# Nanobody substitutions against a Dielma fastidiosa catalase immune-responsive domain-containing protein

Target sequence: MSEEKRRILIDNTARNIEPVTKNIKYRHAAHCYLADQEYGMRFSEAANLDFEKVKTLAQLTNNELNQATMNPDM

Starting nanobody: QVQLQESGGGLVQAGGSLRLSCAASGNPSSLAELGWYRQAPGKEREFVAAINRGRTTAYADSVKGRFTISRDNAKNTVYLQMNSLKPEDTAVYYCASIVFDYWGQGTQVTVSS

Here is the predicted structure of the unmutated complex.
Amino acid sequence: MSEEKRRILIDNTARNIEPVTKNIKYRHAAHCYLADQEYGMRFSEAANLDFEKVKTLAQLTNNELNQATMNPDM
Amino acid sequence: QVQLQESGGGLVQAGGSLRLSCAASGNPSSLAELGWYRQAPGKEREFVAAINRGRTTAYADSVKGRFTISRDNAKNTVYLQMNSLKPEDTAVYYCASIVFDYWGQGTQVTVSS
Repeated sequence: MSEEKRRILIDNTARNIEPVTKNIKYRHAAHCYLADQEYGMRFSEAANLDFEKVKTLAQLTNNELNQATMNPDM
Repeated sequence: QVQLQESGGGLVQAGGSLRLSCAASGNPSSLAELGWYRQAPGKEREFVAAINRGRTTAYADSVKGRFTISRDNAKNTVYLQMNSLKPEDTAVYYCASIVFDYWGQGTQVTVSS
């Protein structure tokens, strides 16, 4: 994905989820971060989120996914 | 609204242990992801540990192996067990809702050398 296309996607996504609750914005940002760390960082800035909290949520989400793939019945 | 109330801070010698508690109340969706952050004098607030409702955890590298976060969902209480404490762990520890702007008042932890 080109930088210009990435910027357009970030700006459009941030605009499209206004006036979304902070919960939804943070969860979206965390998933963006897991997909591409730079994209997650730039979305967090565009949506005016606390990036340290975004990274925390991303880490929790990633750890939960790893547990589910290793022990799906647990 | 969400209320977060920390307790268990204090003065402890290096190598010692301390257990922090965070009593949480309010909207269940705001309490799904809870965590601890800390701020030492002259430094920015930093992440320590977090836990979700399913008890999946995350830790800062500086505390892995020494600190353990846990929660009791029936009591809406989150705990931070801090072992092998070092002077550099000295800070005000804040309980926080991860995806919202809710913070506790903080509890002081002081580790003497």

The site is mostly helical. Target Lys22, Asn23, Tyr26 and Lys53 face the nanobody's CDR3, Arg27 faces CDR1, and the stretch from Gln59 to Gln67 meets CDR2. Numbering is sequential along each chain, without an antibody scheme.

All structures and binding effects here are computed, and none is measured. Each round alters the parent, the best nanobody so far, which carries forward unless a variant outperforms it.

## Round 1: Asn52Tyr

Asn52 in CDR2 only grazes target Leu60 and Glu64. With tyrosine here, the design underperforms badly in silico. No reliable binding arrangement emerges, perhaps because the ring needs more room than this position offers.

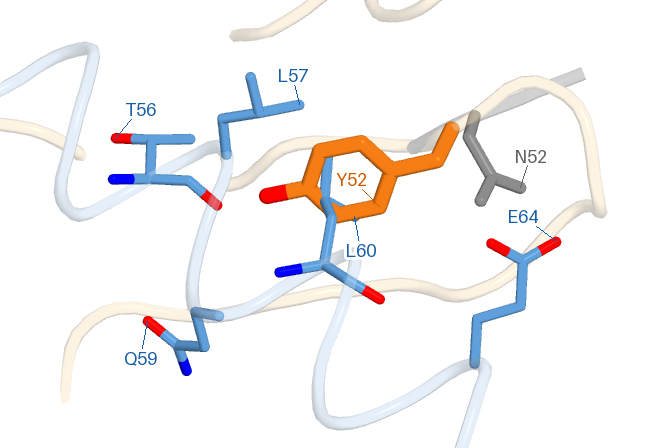
Asn52Tyr overlaid on the parent's pose near target Leu60 and Glu64, with the old side chain gray, the new one orange and target residues blue. In every panel, a dashed line is a polar contact in that particular model; the text counts only contacts that most of the models share.

## Round 2: Glu33Asp/Val99Phe

Glu33 in CDR1 forms a salt bridge with target Arg27 and rests against Leu57 and Leu60. Val99 in CDR3 contacts target Asn23, Tyr26 and Leu57. The variant is expected to be a weaker binder, and its placement is uncertain. Aspartate may fall short of the arginine, or phenylalanine may crowd its neighbours.

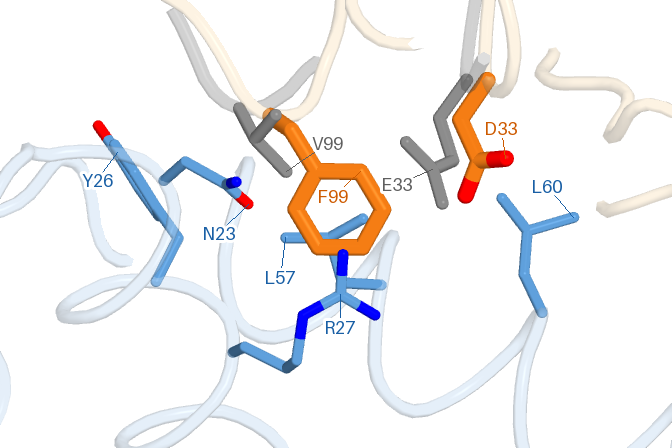
Glu33Asp/Val99Phe with target Asn23, Tyr26, Arg27 and Leu57.

## Round 3: Thr56Ser/Phe100Tyr

The nanobody's Thr56, in CDR2, lies against target Asn63 and Glu64 and hydrogen-bonds to Gln67. Phe100 in CDR3 touches target Asn23, and its backbone bonds to Lys53. The modelled interface deteriorates.

Ser56 bonds to the backbone of target Leu60 and Glu64 but loses Asn63 and Gln67, while Tyr100 adds a hydrogen bond to Asn23. The new bonds may not repay the lost contacts.

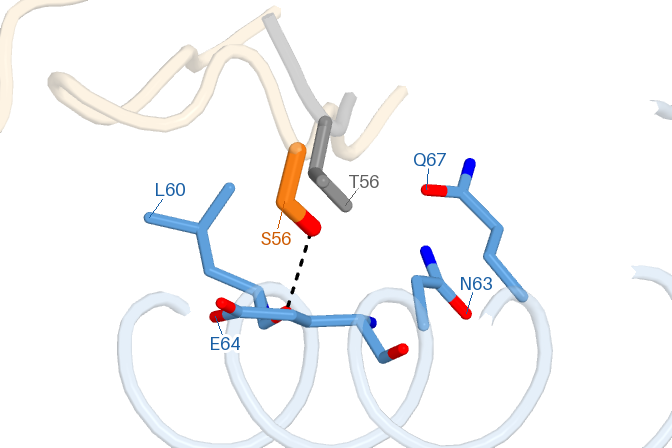
Thr56Ser with target Leu60, Asn63, Glu64 and Gln67.

## Round 4: Tyr59His/Ile98Gln/Val99Trp

Tyr59 in CDR2 makes a backbone hydrogen bond to target Gln59. In CDR3, Ile98 touches target Thr56, and Val99 meets Asn23, Tyr26 and Leu57. This design falls far behind in silico, with no trustworthy pose. Lost hydrophobic packing at 98 and excess bulk at 99 are both plausible causes.

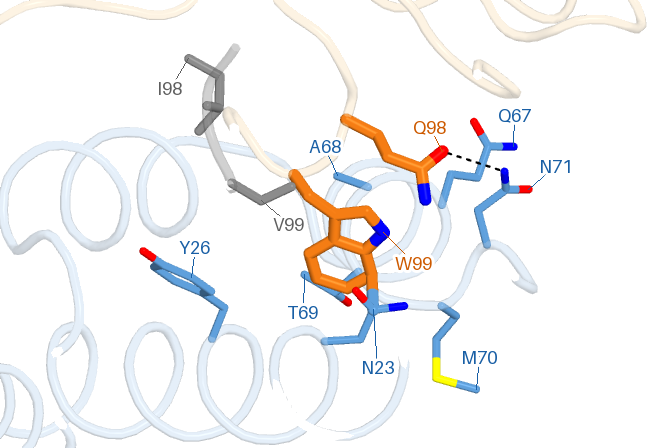
Ile98Gln/Val99Trp with target Asn23, Tyr26 and Gln67 to Asn71.

## Round 5: Ala32Gly/Ala58Ile

Ala32 in CDR1 has no persistent target contact, while Ala58 in CDR2 sits against target Gln59 and Leu60. Predicted binding is essentially unchanged, so the parent stays. Gly32 makes no lasting contact either, and Ile58 extends its packing to target Thr56 and Asn63. Position 58 apparently has room for a larger side chain.

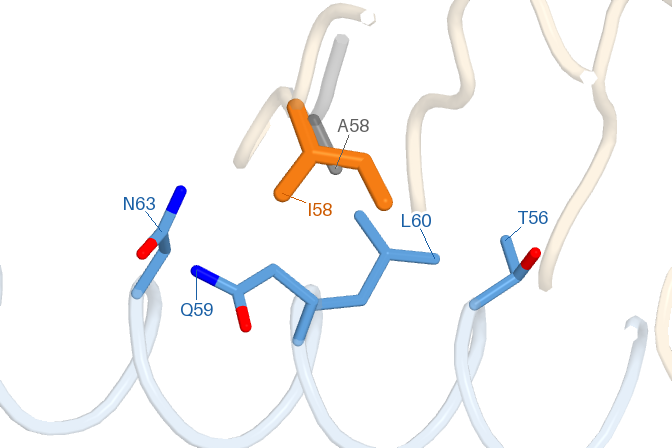
Ala58Ile with target Thr56, Gln59, Leu60 and Asn63.

## Round 6: Val99Tyr/Asp101Glu

Val99 lies against target Asn23, Tyr26 and Leu57, and nearby Asp101 forms a salt bridge with target Lys22. A weaker binder is expected. The complex cannot be placed reliably, which could reflect the ring at 99 or a longer acid misaligning the salt bridge.

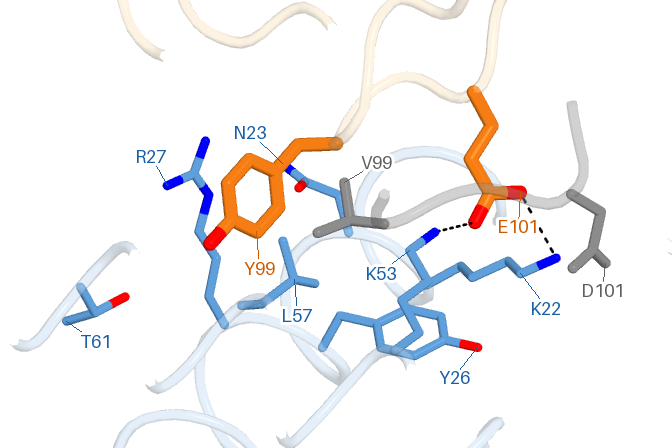
Val99Tyr/Asp101Glu with target Lys22, Asn23, Tyr26 and Lys53.

## Round 7: Ala50Val/Asn52Ile/Val99His

In CDR2, Ala50 rests on target Leu60, and Asn52 brushes Leu60 and Glu64. Val99 contacts target Asn23, Tyr26 and Leu57. The variant underperforms by a wide margin in silico and finds no convincing pose. All three substitutions add bulk, so crowding is possible at any of them.

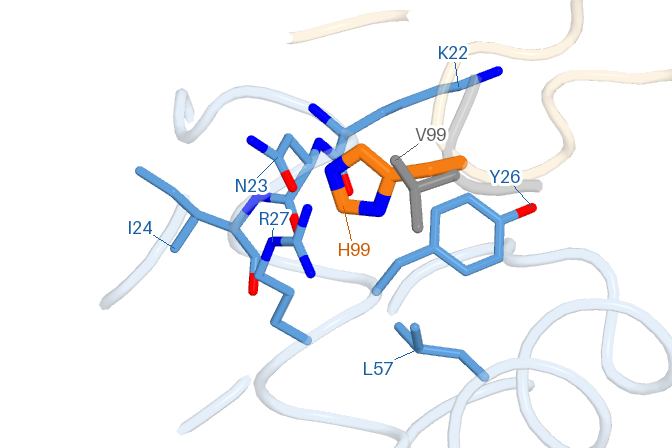
Val99His overlaid on the parent's pose near target Asn23, Tyr26 and Leu57.

## Round 8: Ala32Asn/Thr56Val

Ala32 makes no regular contact, and the nanobody's Thr56 touches target Asn63 and Glu64 while bonding to Gln67. The modelled interface improves, and this design becomes the parent.

Val56 keeps the packing without the Gln67 bond, suggesting that threonine's branched shape matters more than its hydroxyl. Asn32 has no stable target contact but could influence its loop, so the credit belongs to the pair.

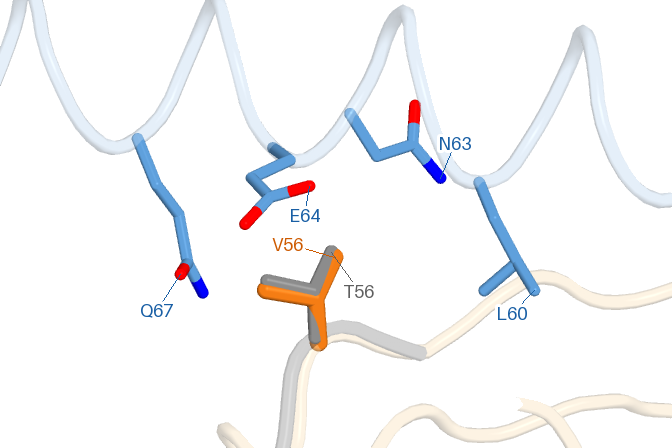
Thr56Val with target Leu60, Asn63, Glu64 and Gln67.

## Round 9: Val56Pro

Val56 sits against target Asn63 and Glu64. With proline, a much weaker binder is expected, and no dependable pose remains. Proline restricts the backbone and may distort CDR2 just where neighbouring Thr57 makes a backbone bond to target Asn63.

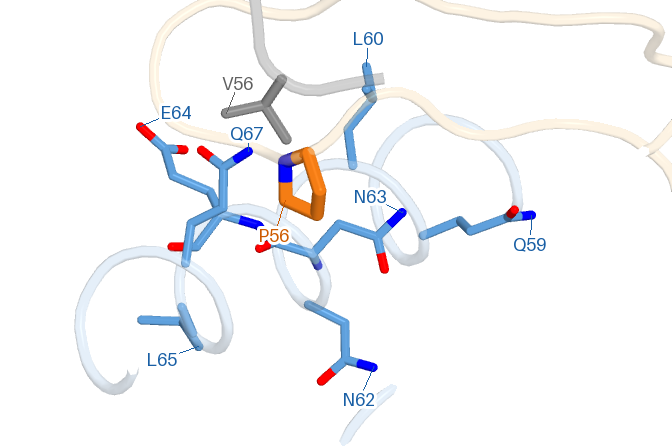
Val56Pro overlaid on the parent's pose near target Asn63, Glu64 and Gln67.

## Round 10: Glu33Trp/Ala58Gly/Val99Lys

Glu33 pairs with target Arg27, Ala58 touches target Gln59 and Leu60, and Val99 contacts target Asn23, Tyr26 and Leu57. The modelled interface deteriorates sharply, leaving the arrangement unresolved. Removing the acid while adding a positive charge near Arg27 may be costly, as may the lost packing at 58.

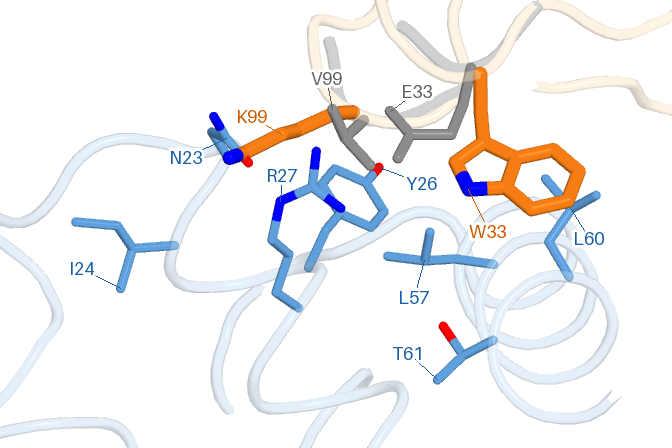
Glu33Trp/Val99Lys overlaid on the parent's pose near target Tyr26, Arg27 and Leu57.

## Round 11: Glu33Met/Asp101Glu

These nanobody acids form salt bridges with target Arg27 and Lys22, respectively. The pair of substitutions underperforms heavily in silico, without a credible pose. Methionine could still cover target Leu57 and Leu60 but cannot pair with arginine, so both salt bridges may suffer at once.

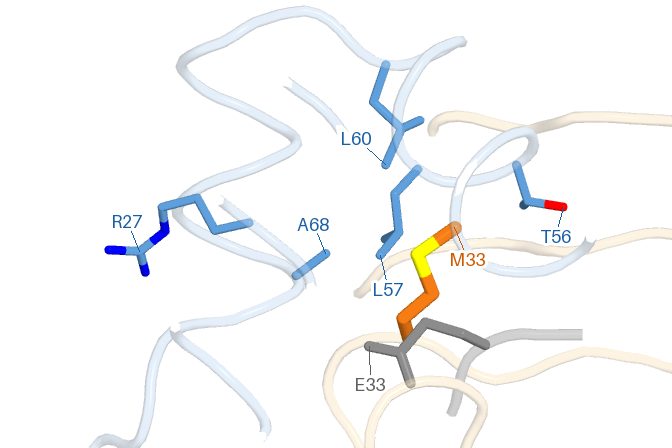
Glu33Met with target Arg27, Leu57 and Leu60.

## Round 12: Ala58Asp/Phe100Asn

Ala58 contacts target Gln59 and Leu60, while Phe100 lies on target Asn23 and bonds through its backbone to Lys53. The design is expected to bind far more weakly, and its orientation is unclear. A charge beside the leucine and the loss of an aromatic surface could each contribute.

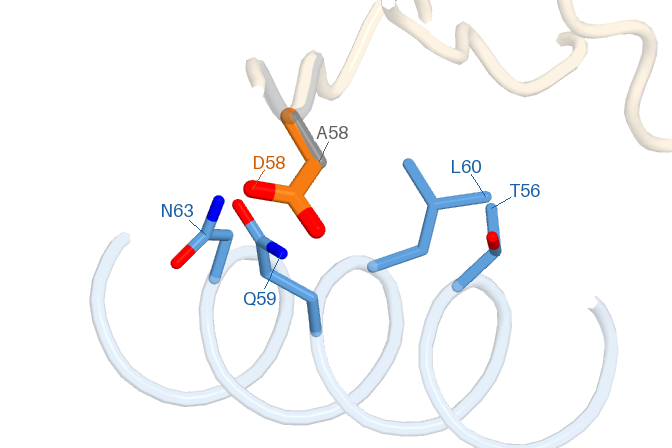
Ala58Asp overlaid on the parent's pose near target Gln59 and Leu60.

## Round 13: Val99Asn

Val99 makes packing contacts with target Asn23, Tyr26 and Leu57. Asparagine outperforms it in silico and is carried forward.

Asn99 trades that packing for a hydrogen bond to target Asn23. The nanobody's Asp101 also gains a bond to target Tyr26, and its Tyr102 a backbone bond to target Lys53. A compact polar residue seems to let CDR3 settle more closely, and this time the substitution is isolated.

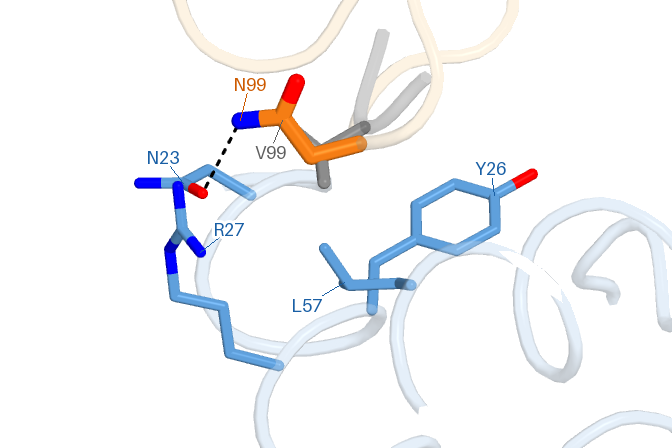
Val99Asn with target Asn23, Tyr26, Arg27 and Leu57.

## Round 14: Leu31Ile/Ala58His/Asn99Gly

Leu31 in CDR1 has no consistent contact, Ala58 touches target Gln59 and Leu60, and Asn99 bonds to target Asn23. The variant is expected to be a stronger binder and becomes the parent.

Ile31 likewise lacks steady contact, His58 keeps alanine's partners, and Gly99 bonds to Asn23 through its backbone. Asp101 now packs against target Tyr26, although Tyr59 loses its bond to target Gln59 and Ile98 loses a contact with target Lys53. Glycine may give the loop room, but the three effects cannot be separated.

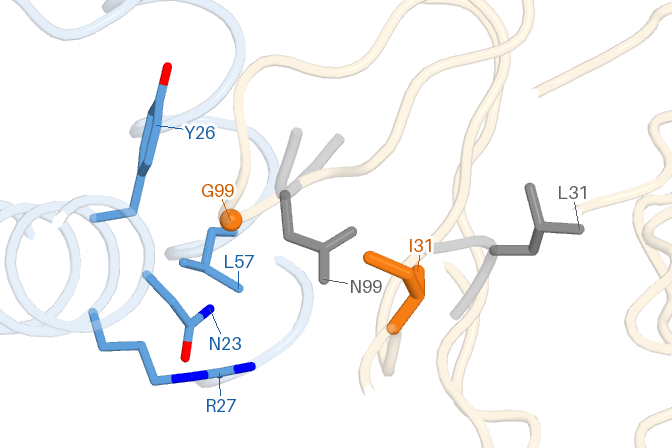
Leu31Ile/Asn99Gly with target Asn23, Tyr26, Arg27 and Leu57.

## Round 15: Ile51Tyr/Asp101Met

Ile51 in CDR2 scarcely reaches target Leu60. Asp101 lies against target Lys22 and Tyr26, with a salt bridge to the first and a hydrogen bond to the second. The modelled interface deteriorates severely, and no firm pose is found. Methionine cannot replace those polar links, and Tyr51 may also disturb CDR2.

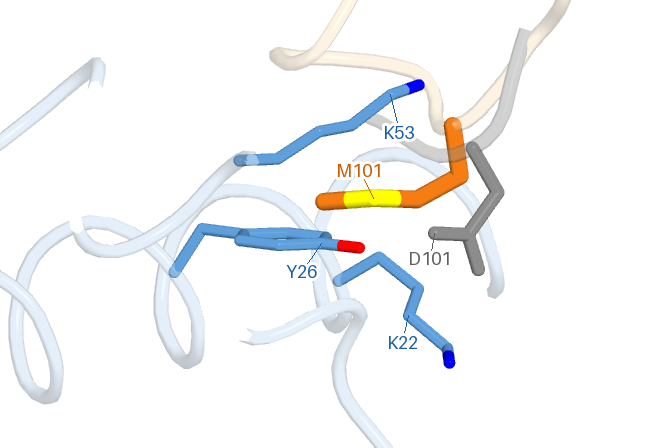
Asp101Met overlaid on the parent's pose near target Lys22, Tyr26 and Lys53.

## Round 16: His58Asp

His58 rests on target Gln59 and Leu60. Aspartate greatly underperforms in silico and yields no reliable complex. Since alanine, isoleucine and histidine all fit here, the likely problem is burying a negative charge against the leucine.

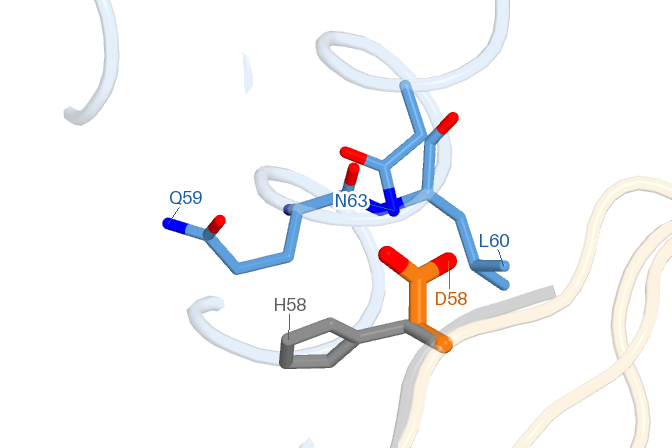
His58Asp overlaid on the parent's pose near target Gln59, Leu60 and Asn63.

## Round 17: Ile98Pro/Tyr102Ser

Ile98 covers target Thr56 and Leu57, and the backbone of Tyr102 bonds to target Lys53. The expected result is a far weaker binder, with no settled placement. Serine could in principle keep a backbone bond, but either substitution might reshape CDR3, and proline offers less hydrophobic surface.

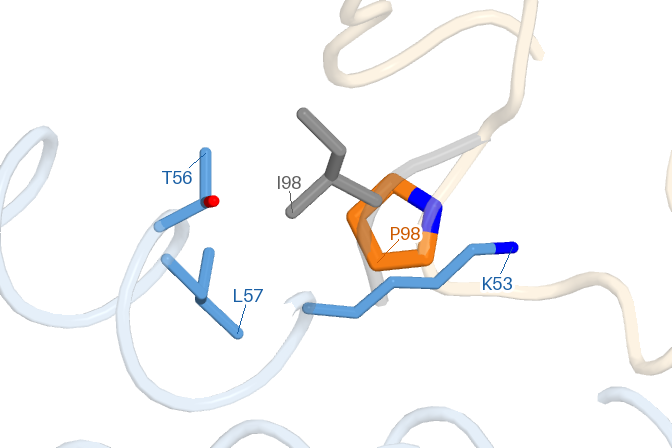
Ile98Pro overlaid on the parent's pose near target Lys53, Thr56 and Leu57.

## Round 18: Val56Ser/Gly99Ile/Asp101Glu

Val56 touches target Asn63 and Glu64, Gly99 bonds to target Asn23, and Asp101 engages target Lys22 and Tyr26. The modelled interface deteriorates markedly.

The nanobody shifts. Ser56 bonds to the backbone of target Leu60 and Glu64, Ile99 packs against target Tyr26 and Leu57, and Glu101 pairs with target Lys53 instead of Lys22. Nanobody Ser97 and Phe100 lose their backbone bonds to Lys53, and Tyr37 loses its bond to target Thr56. The larger CDR3 side chains may push the loop out of register.

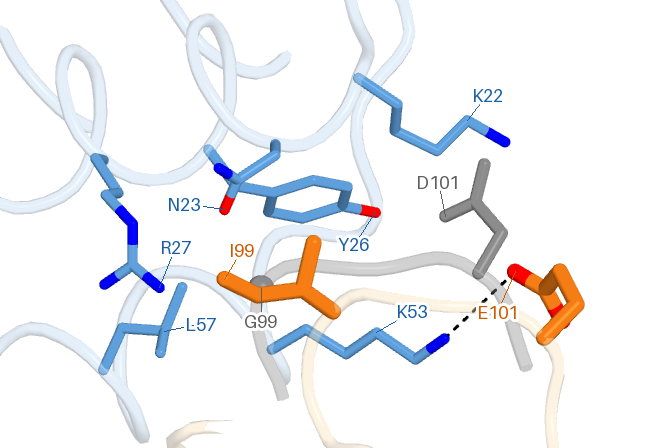
Gly99Ile/Asp101Glu with target Lys22, Tyr26, Lys53 and Leu57.

## Round 19: Val56Ile/Ser97Asn

Val56 contacts target Asn63 and Glu64, and Ser97 in CDR3 makes a backbone bond to target Lys53. This variant trails the parent by far in silico and has no well-defined pose. Either position may lack room for a larger side chain.

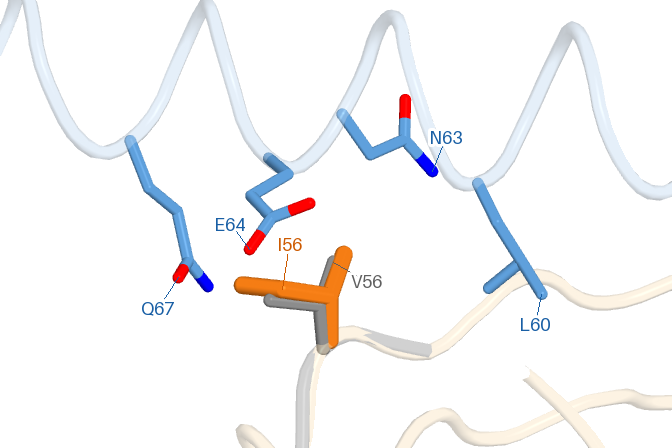
Val56Ile overlaid on the parent's pose near target Asn63, Glu64 and Gln67.

## The resulting design

The best design comes from round 14 and carries Leu31Ile/Ala32Asn/Thr56Val/Ala58His/Val99Gly. It far outperforms the starting nanobody in silico, although its predicted interface is only moderately certain.

Final nanobody: QVQLQESGGGLVQAGGSLRLSCAASGNPSSINELGWYRQAPGKEREFVAAINRGRVTHYADSVKGRFTISRDNAKNTVYLQMNSLKPEDTAVYYCASIGFDYWGQGTQVTVSS

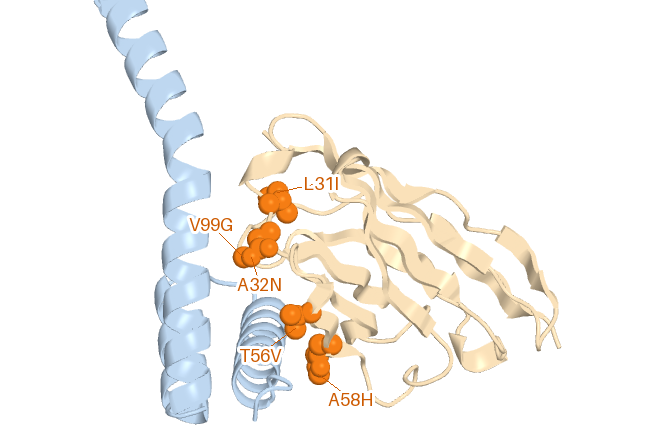
The whole final complex, with the target pale blue, the nanobody pale orange and side chains that differ from the start as orange spheres.

## What this target wants

The predictions favor keeping two acids on the nanobody: Glu33 for target Arg27, and Asp101 for target Lys22 and Tyr26. Every variant replacing either fares worse, even with the other acid, though always alongside other substitutions.

They also favor a closely fitted CDR3, with asparagine or glycine at 99 bonding to target Asn23. Ile98 covers target Thr56 and Leu57, and Phe100 covers target Pro19 and Asn23. Target Lys53 bonds to the backbones of nanobody residues 97, 100 and 102 and lies against framework Trp103, while framework Tyr37 and Phe47 hold target Thr56.

In CDR2, the favored designs have a small branched valine at 56 against target Asn63 and Glu64, and an uncharged residue at 58 against target Gln59 and Leu60. The clearest things to avoid are tyrosine at 52, proline at 56 and aspartate at 58, each predicted to be very damaging alone. Bulky residues at 99 also look unfavorable, though that evidence comes only from combined substitutions.